The target is a tubulin/FtsZ GTPase domain-containing protein from Euteleostomi.

Target sequence: MREIVHIQAGQCGNQIGAKFWEVISDEHGIDPTGTYHGDSDLQLDRISVYYNEATGGKYVPRAILVDLEPGTMDSVRSGPFGQIFRPDNFVFGGWNKALVTV

Starting minibinder sequence: RRIIPIRDPEEIESEEERERLFQEYLRKSREAEEELLNGEDDDAIIIILVTDGDDEFVRAIRNQ

In silico complex, binder last:
């Protein structure tokens, strides 16, 4: 399976990761709700490398967000694309939880 | 699985350091995308962005 899974850890790591997904989503025609608005089959092939397709045709980043400091996840979720992330991919409680998710 | 670590060796204290790391993250991710799309390899790639230089986390992922 051709996929890239992203793990973002730390306050700056999650902030940088959030901006990454803003840029990648914009490049691939995906809005903050996870809806694809493009019209290219080639773009869709690239989307599957970065995103899982969820119920209702929504695209969810292949991202695991590891909370190493309080407040980081609230910052990410309040950002422009913060609602695009699957809630189950927010990992609290350190490294062992993140390992199980990968 | 191939693991691509992107680590800040020190605590990020400036906007310029954040921008440098962000650009490295973009570059490494786009390289990985092209490798998967152009290769015959069916493997997954894991890109790990850790800001505090925590080698224990990266080692734990590698040992999985």

All structures and binding outcomes described here were predicted computationally, and none was measured.

## Variant 1

With R18I, A44D, F57I and I61L, computed binding stayed about level, and the substitutions were not kept. In the binder's second helix, Phe57 had rested against target Ile7, Trp95 and Ala98. The smaller Ile57 reached only Trp95, while binder Leu61 added target Ile7 to its position's contact with Leu99, perhaps compensating. Binder positions 18 and 44 remained peripheral.

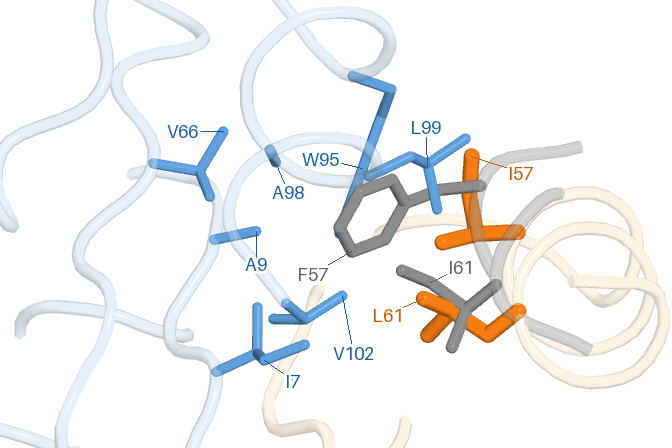
F57I and I61L near target Ile7, Trp95, Ala98 and Leu99, with old side chains gray, new ones orange and target residues blue. Here and below, any dashes link polar atoms that lie close in one sampled model; a bond that most other predictions lack is treated as absent in the text.

## Variant 2

E19R and E33Q, both in the binder's first helix, made no real difference in silico and were dropped. Arg19 lost the salt bridge that Glu19 had made to target Lys19. Gln33 gave up the bridge to target Arg46 but hydrogen-bonded to Arg46 and His28 and lay against Val49 and Tyr50. Neither charge pair appeared essential.

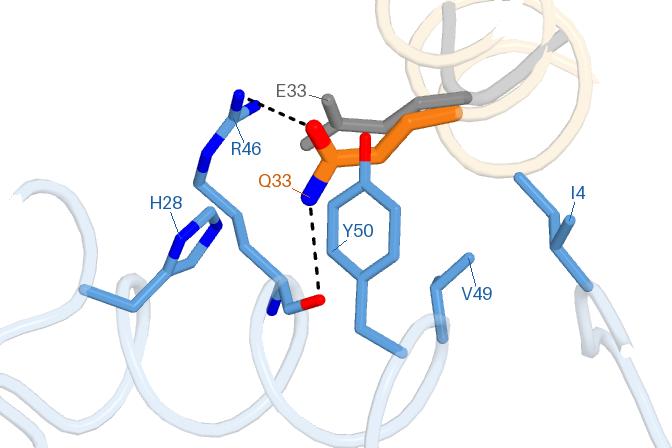
E33Q beside target His28, Arg46, Val49 and Tyr50.

## Variant 3

The variant carrying L26A and L49Y matched the parent sequence in silico and did not replace it. Binder Ala26 was too short to keep much contact with target Phe20. On the binder's second strand, Tyr49 leaned on target Ile7, whereas Leu49 had touched Gly13 and Ile16 and paired with the target backbone. New polar contacts from binder Asp41 and Asp42 to target Arg2 may have offset the losses.

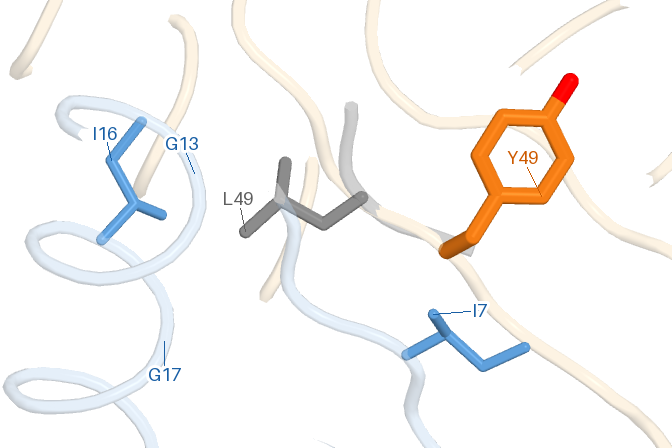
L49Y near target Ile7, Gly13, Ile16 and Gly17.

## Variant 4

Computed binding held steady with D41E and D43N, so the parent sequence stood. Both sit in the binder loop beside the target's N-terminus. Glu41, like Asp41, only grazed target Arg2, while Asn43 gained backbone pairing with target Glu3. An extra bond in an exposed loop may add little, since water competes for the same groups.

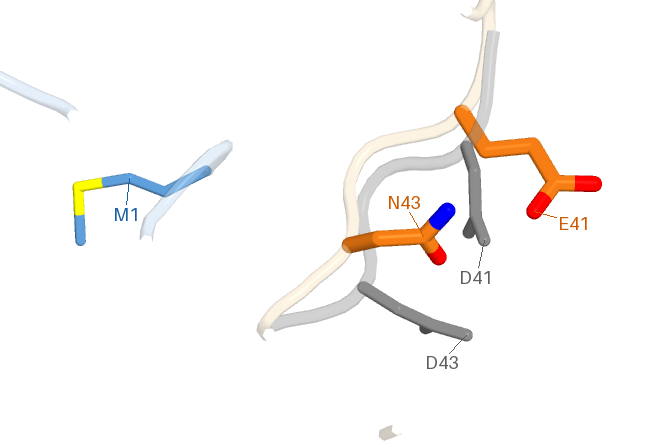
D43N and D41E near target Met1.

## Variant 5

L37I and Q64S left computed binding essentially unchanged and were set aside. Near the end of the binder's first helix, Leu37 had covered target Arg46 and Val49, whereas Ile37 made only a backbone hydrogen bond to Arg2. Ser64, at the binder's C-terminus, no longer reached target Leu99. These contacts seemed dispensable.

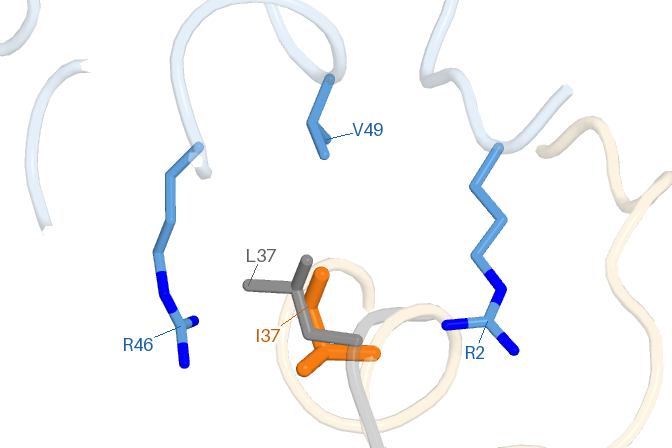
L37I with target Arg2, Arg46 and Val49.

## Variant 6

Combining L37S with I61L outperformed the parent sequence in silico, and both were carried forward. Binder Leu61 kept the contact with target Leu99 and extended to Val102, plausibly because leucine branches farther from the backbone than isoleucine. Binder Ser37 withdrew from target Arg46 and Val49, and binder Thr51 lost target Gly13. Leu61 offered the more obvious explanation, but it had brought no net gain in variant 1, so the credit remained uncertain.

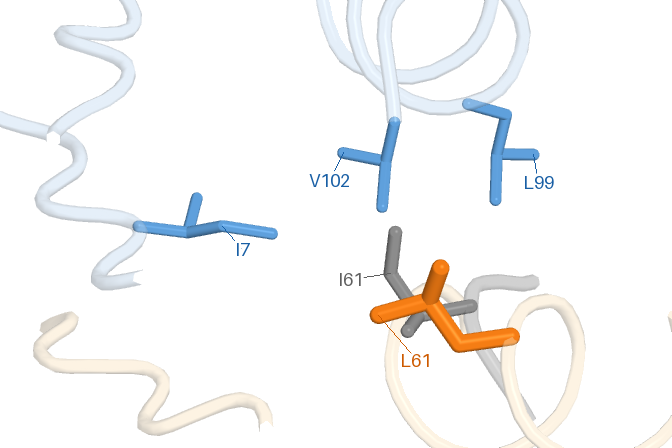
I61L beside target Ile7, Leu99 and Val102.

## Variant 7

Computed binding went down with L21F and Y25F, which were discarded. Binder Phe21 touched target Ile16 just as leucine had. Binder Phe25 still lay against target His6, Ile16 and Phe20 but lacked the hydroxyl that had hydrogen-bonded to His6. Binder Ser29 took up a bond to that histidine, so the missing hydroxyl may not be the whole explanation. Binder Phe22 also lost target Ile16, suggesting that the bulkier Phe21 disturbed its neighbor.

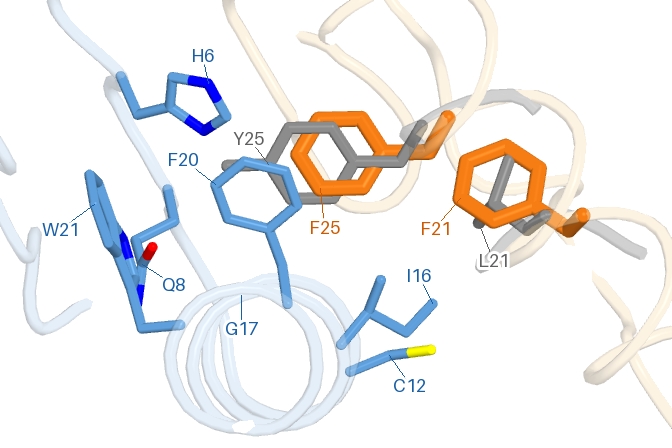
Y25F and L21F near target His6, Ile16 and Phe20.

## Variant 8

E33L with D43Q underperformed the parent sequence by a wide margin in silico and was rejected. No reliable binding arrangement emerged. Previously, binder Glu33 had lain across target Arg46, Val49 and Tyr50, pairing its charge with Arg46, and binder Asp43 had hydrogen-bonded to the backbone of target Met1. Glutamine had been tolerated at position 33, so losing that charge was probably not a sufficient cause.

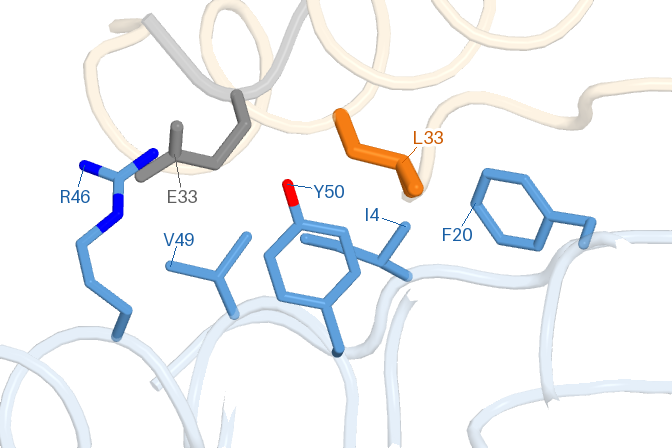
E33L among target Ile4, Phe20, Arg46, Val49 and Tyr50.

## Variant 9

L26D and L49A lowered computed binding and were not retained. Binder Asp26 put a charge where leucine had covered target Phe20, and hardly engaged the ring. Binder Ala49 gave up most of the contact that Leu49 made with target Ile7 and Trp95 in this parent sequence. Since alanine at 26 and tyrosine at 49 had been tolerated together, the likely costs were charge beside a nonpolar surface, lost bulk on the strand, or both.

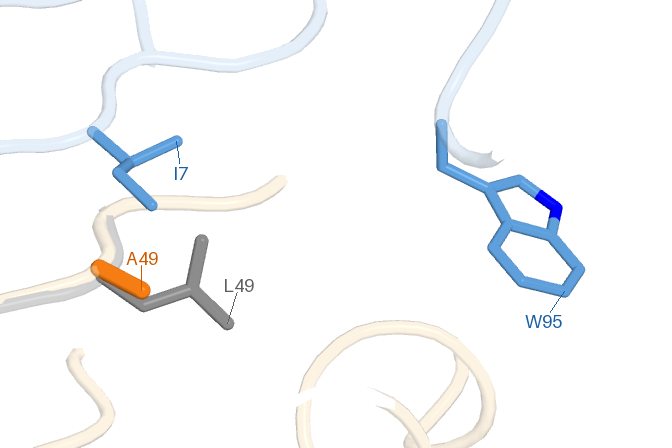
L49A near target Ile7 and Trp95.

## Variant 10

The pair F22Y and F57W underperformed in silico, leaving the parent sequence in place. Binder Tyr22 kept target Ile16, Lys19 and Phe20 but lost Val23. Binder Trp57 touched only target Trp95, where phenylalanine had also reached Ile7, Ala98 and Leu99. Binder Ala60 and Leu61 lost contacts too, suggesting that the larger ring pushed the second helix out of position.

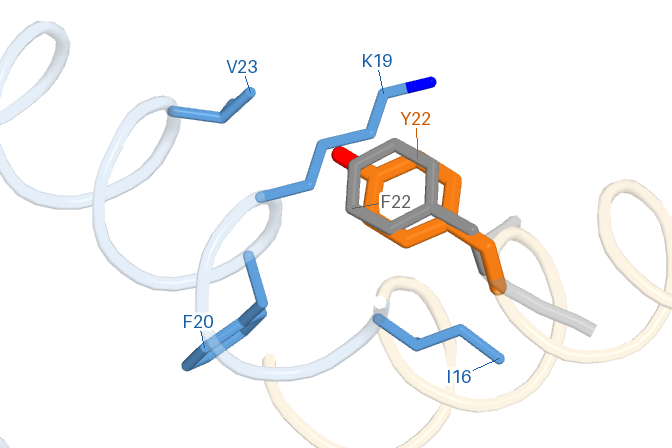
F22Y against target Ile16, Lys19, Phe20 and Val23.

## Variant 11

With D8A, L21I, S37L and I48P, computed binding went up, and this variant became the parent sequence. Binder Ala8 stayed off the interface, and Ile21 preserved the contact with target Ile16. The restored Leu37 again covered target Arg46 and Val49, while binder Leu26 gained target Val23 and Ile24.

On the binder's second strand, Ile48 had paired with the backbone of target Val5 and Ile7. Proline has no amide hydrogen to donate, and Pro48 instead rested against Ile7. It may have favored the strand alignment of the starting design, in which binder Ile47 made that pairing, though no substitution here was tested alone.

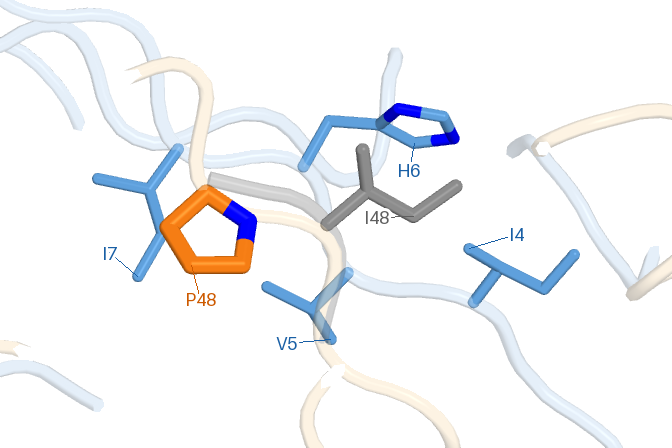
I48P alongside target Ile4, Val5, His6 and Ile7.

## Variant 12

I46L and F57S underperformed the parent sequence in silico and were abandoned. Binder Leu46 lost the contact isoleucine had made with target Ile7 and merely brushed Val5. Binder Ser57, small and polar, left the patch formed by target Ile7, Trp95, Ala98 and Leu99 altogether. Uncovering this nonpolar surface from both strand and helix probably explained the decline.

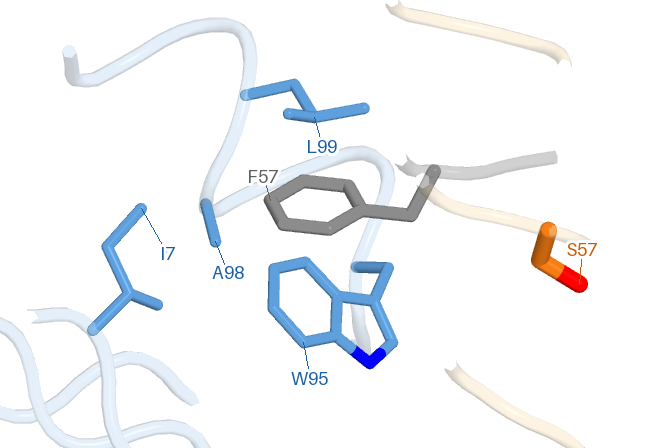
F57S facing target Ile7, Trp95, Ala98 and Leu99.

## Variant 13

Computed binding fell sharply with F22L, Y25K, D54H and F57L, and none was adopted. The complex could not be modelled with confidence. In the parent sequence, binder Phe22 and Tyr25 had shared target Phe20, with Tyr25 also bonding to His6, while binder Asp54 and Phe57 held target Trp95. Both regions changed at once, so blame could not be assigned, although lysine seems poorly suited to a site among aromatic rings.

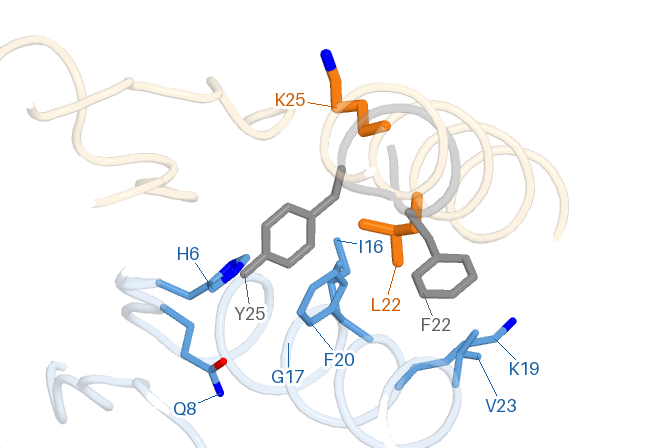
F22L and Y25K laid onto the parent sequence's pose, near target His6, Ile16, Lys19, Phe20 and Val23.

## Variant 14

A variant with E19L, V50L, A60R and L61R heavily underperformed in silico and went no further. Binder Leu19 lost the salt bridge to target Lys19, while Leu50 gained contact with target Trp95. Binder Arg60 and Arg61 both touched target Leu99 and hydrogen-bonded to Asn96 and the Val102 backbone, respectively. Those bonds may not have repaid the cost of placing positive charges on a nonpolar patch that alanine and leucine had covered.

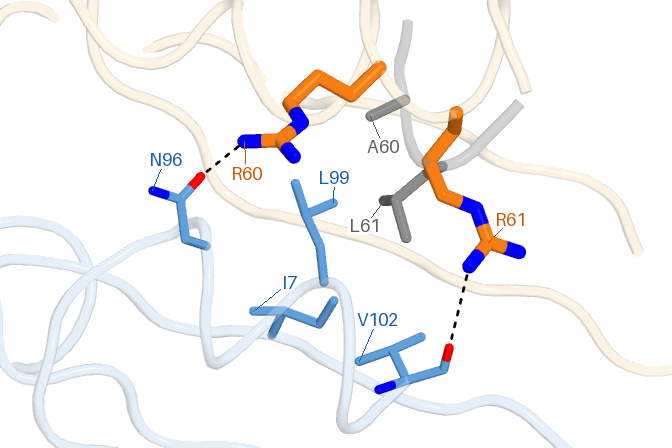
L61R and A60R near target Asn96, Leu99 and Val102.

## Variant 15

D42E and L61Y brought computed binding down, so the parent sequence was retained. In the binder loop, Glu42 traded a salt bridge to target Arg2 and side-chain contact with Met1 for backbone pairing with Met1. Binder Tyr61 touched target Leu99 and Val102, as leucine had. Farther away, binder Leu26 lost target Val23 and binder Leu37 lost target Val49, hinting that the larger side chains shifted the fit.

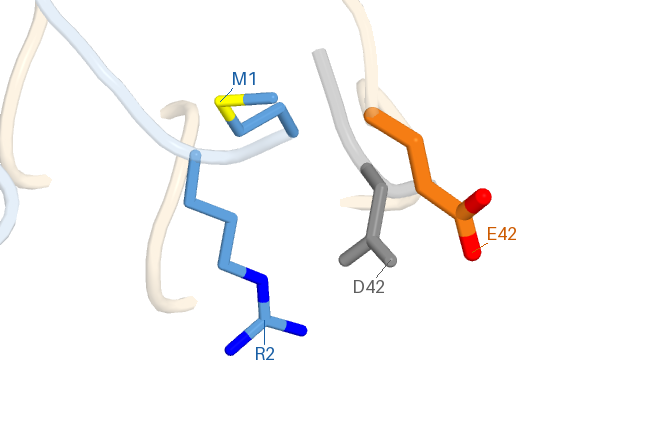
D42E beside target Met1 and Arg2.

## Variant 16

E33V and I45M performed on a par with the parent sequence in silico and were not carried forward. Binder Val33 replaced the polar bonds to target Arg46 and Tyr50 with nonpolar contact across Arg46, Val49 and Tyr50. Binder Met45 preserved backbone pairing with target Glu3 and Val5 and added contact with Ile4. Position 33 could apparently do without polarity, which left the result for leucine in variant 8 unexplained.

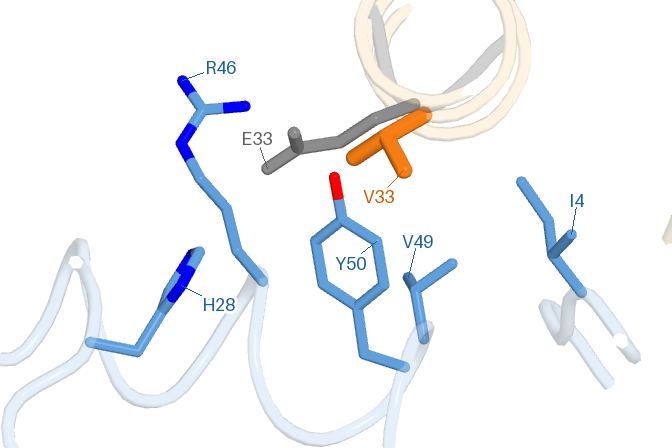
E33V near target Ile4, Arg46, Val49 and Tyr50.

## Variant 17

Computed binding declined with E19M and I47W, and neither was kept. Binder Met19 lost the salt bridge to target Lys19, although that loss had been tolerated in variant 2. Binder Trp47 retained the contacts with target Ile4 and His6 and the backbone pairing with Val5 and Ile7. The contacts did not clearly explain the drop, but tryptophan may have been too bulky for this strand position.

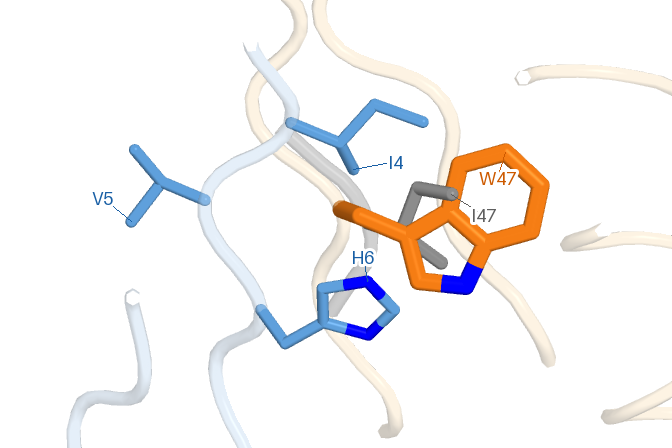
I47W along target Ile4, Val5 and His6.

## Variant 18

L26P together with E33S sent computed binding far down, and the variant was discarded. Binder Pro26 kept target Phe20 and Val23 but lost Ile24, and Ser33 retained only a contact with target Tyr50. Proline in mid-helix breaks backbone hydrogen bonding and may have distorted the first helix. Consistent with this, binder Glu19, Phe22 and Tyr25 lost interactions with target Lys19, Phe20 and His6, respectively.

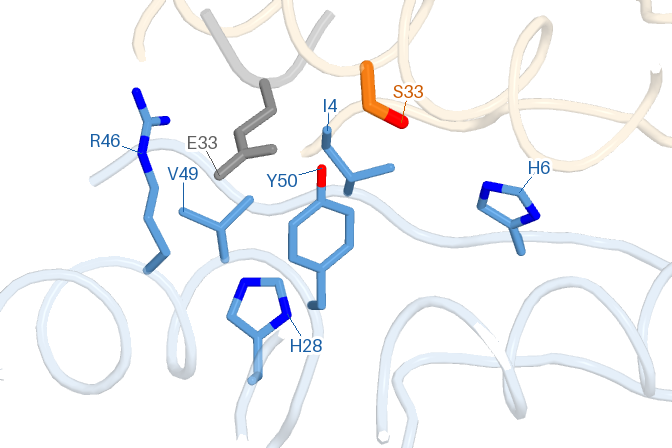
E33S near target His28, Arg46, Val49 and Tyr50.

## Variant 19

The variant with I12G and F22L outperformed the parent sequence in silico and replaced it. Binder Gly12 gave up the loop's contact at that position with target Cys12. Binder Leu22 kept target Ile16, Lys19 and Phe20 but not Val23. Binder Leu36 gained contact with target Arg2, while the salt bridge from binder Glu19 disappeared. These changes did not readily explain the gain, though a more flexible loop may have eased the fit. F22L was therefore unlikely to have been the sole problem in variant 13.

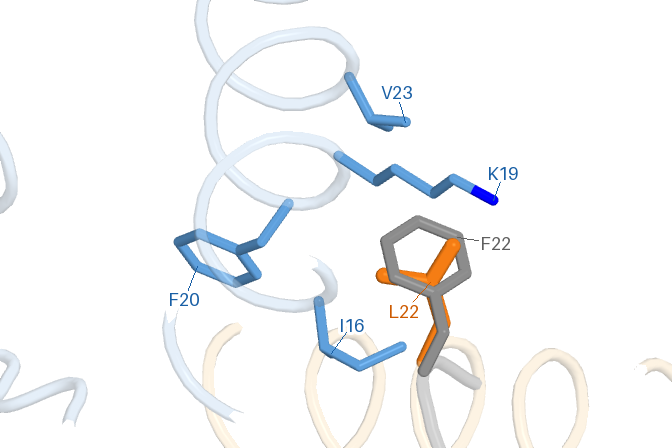
F22L against target Ile16, Lys19, Phe20 and Val23.

## The resulting design

Variant 19 was the best overall. It carried D8A, I12G, L21I, F22L, I48P and I61L, had a confidently modelled interface, and far outperformed the starting design in silico.

Final sequence: RRIIPIRAPEEGESEEERERILQEYLRKSREAEEELLNGEDDDAIIIPLVTDGDDEFVRALRNQ

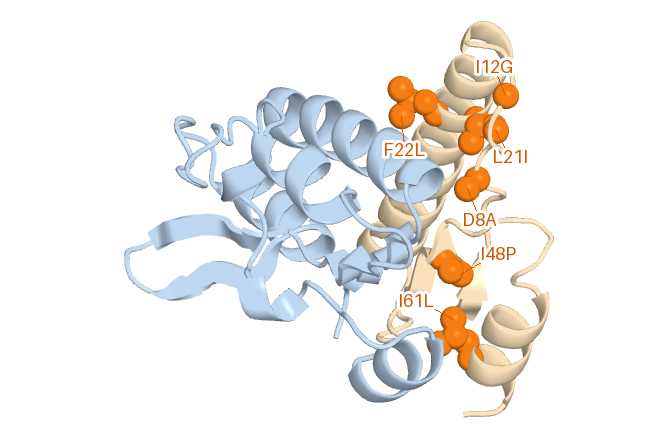
The whole final complex, with the target pale blue, the binder pale orange and side chains that differ from the start as orange spheres.

## What the target wants

The predictions favored a binder strand paired with the backbone of target Glu3, Val5 and Ile7. Binder Ile45, Ile47 and Leu49 supplied the pairing, while Ile46 and Pro48 covered target Ile7.

On the binder's first helix, they favored leucines at 22 and 26 over the surface around target Phe20, and tyrosine at 25 to bond with target His6. Binder Glu33 and Glu34 complemented target Arg46, although variants with glutamine or valine at 33 held level. Binder Leu36 lay against the target's N-terminal residues, while positions 19 and 37 could give up their contacts.

On the second helix, the predictions favored binder Phe57, Ala60 and Leu61 covering the nonpolar patch from target Trp95 to Val102, with binder Asp54 bonding to Trp95.

Judging from substitutions that were always made in combination, the features to avoid were charges at binder positions 25, 26, 60 and 61, proline within the first helix, very small side chains at 33, 49 and 57, and oversized rings at 47, 57 and 61.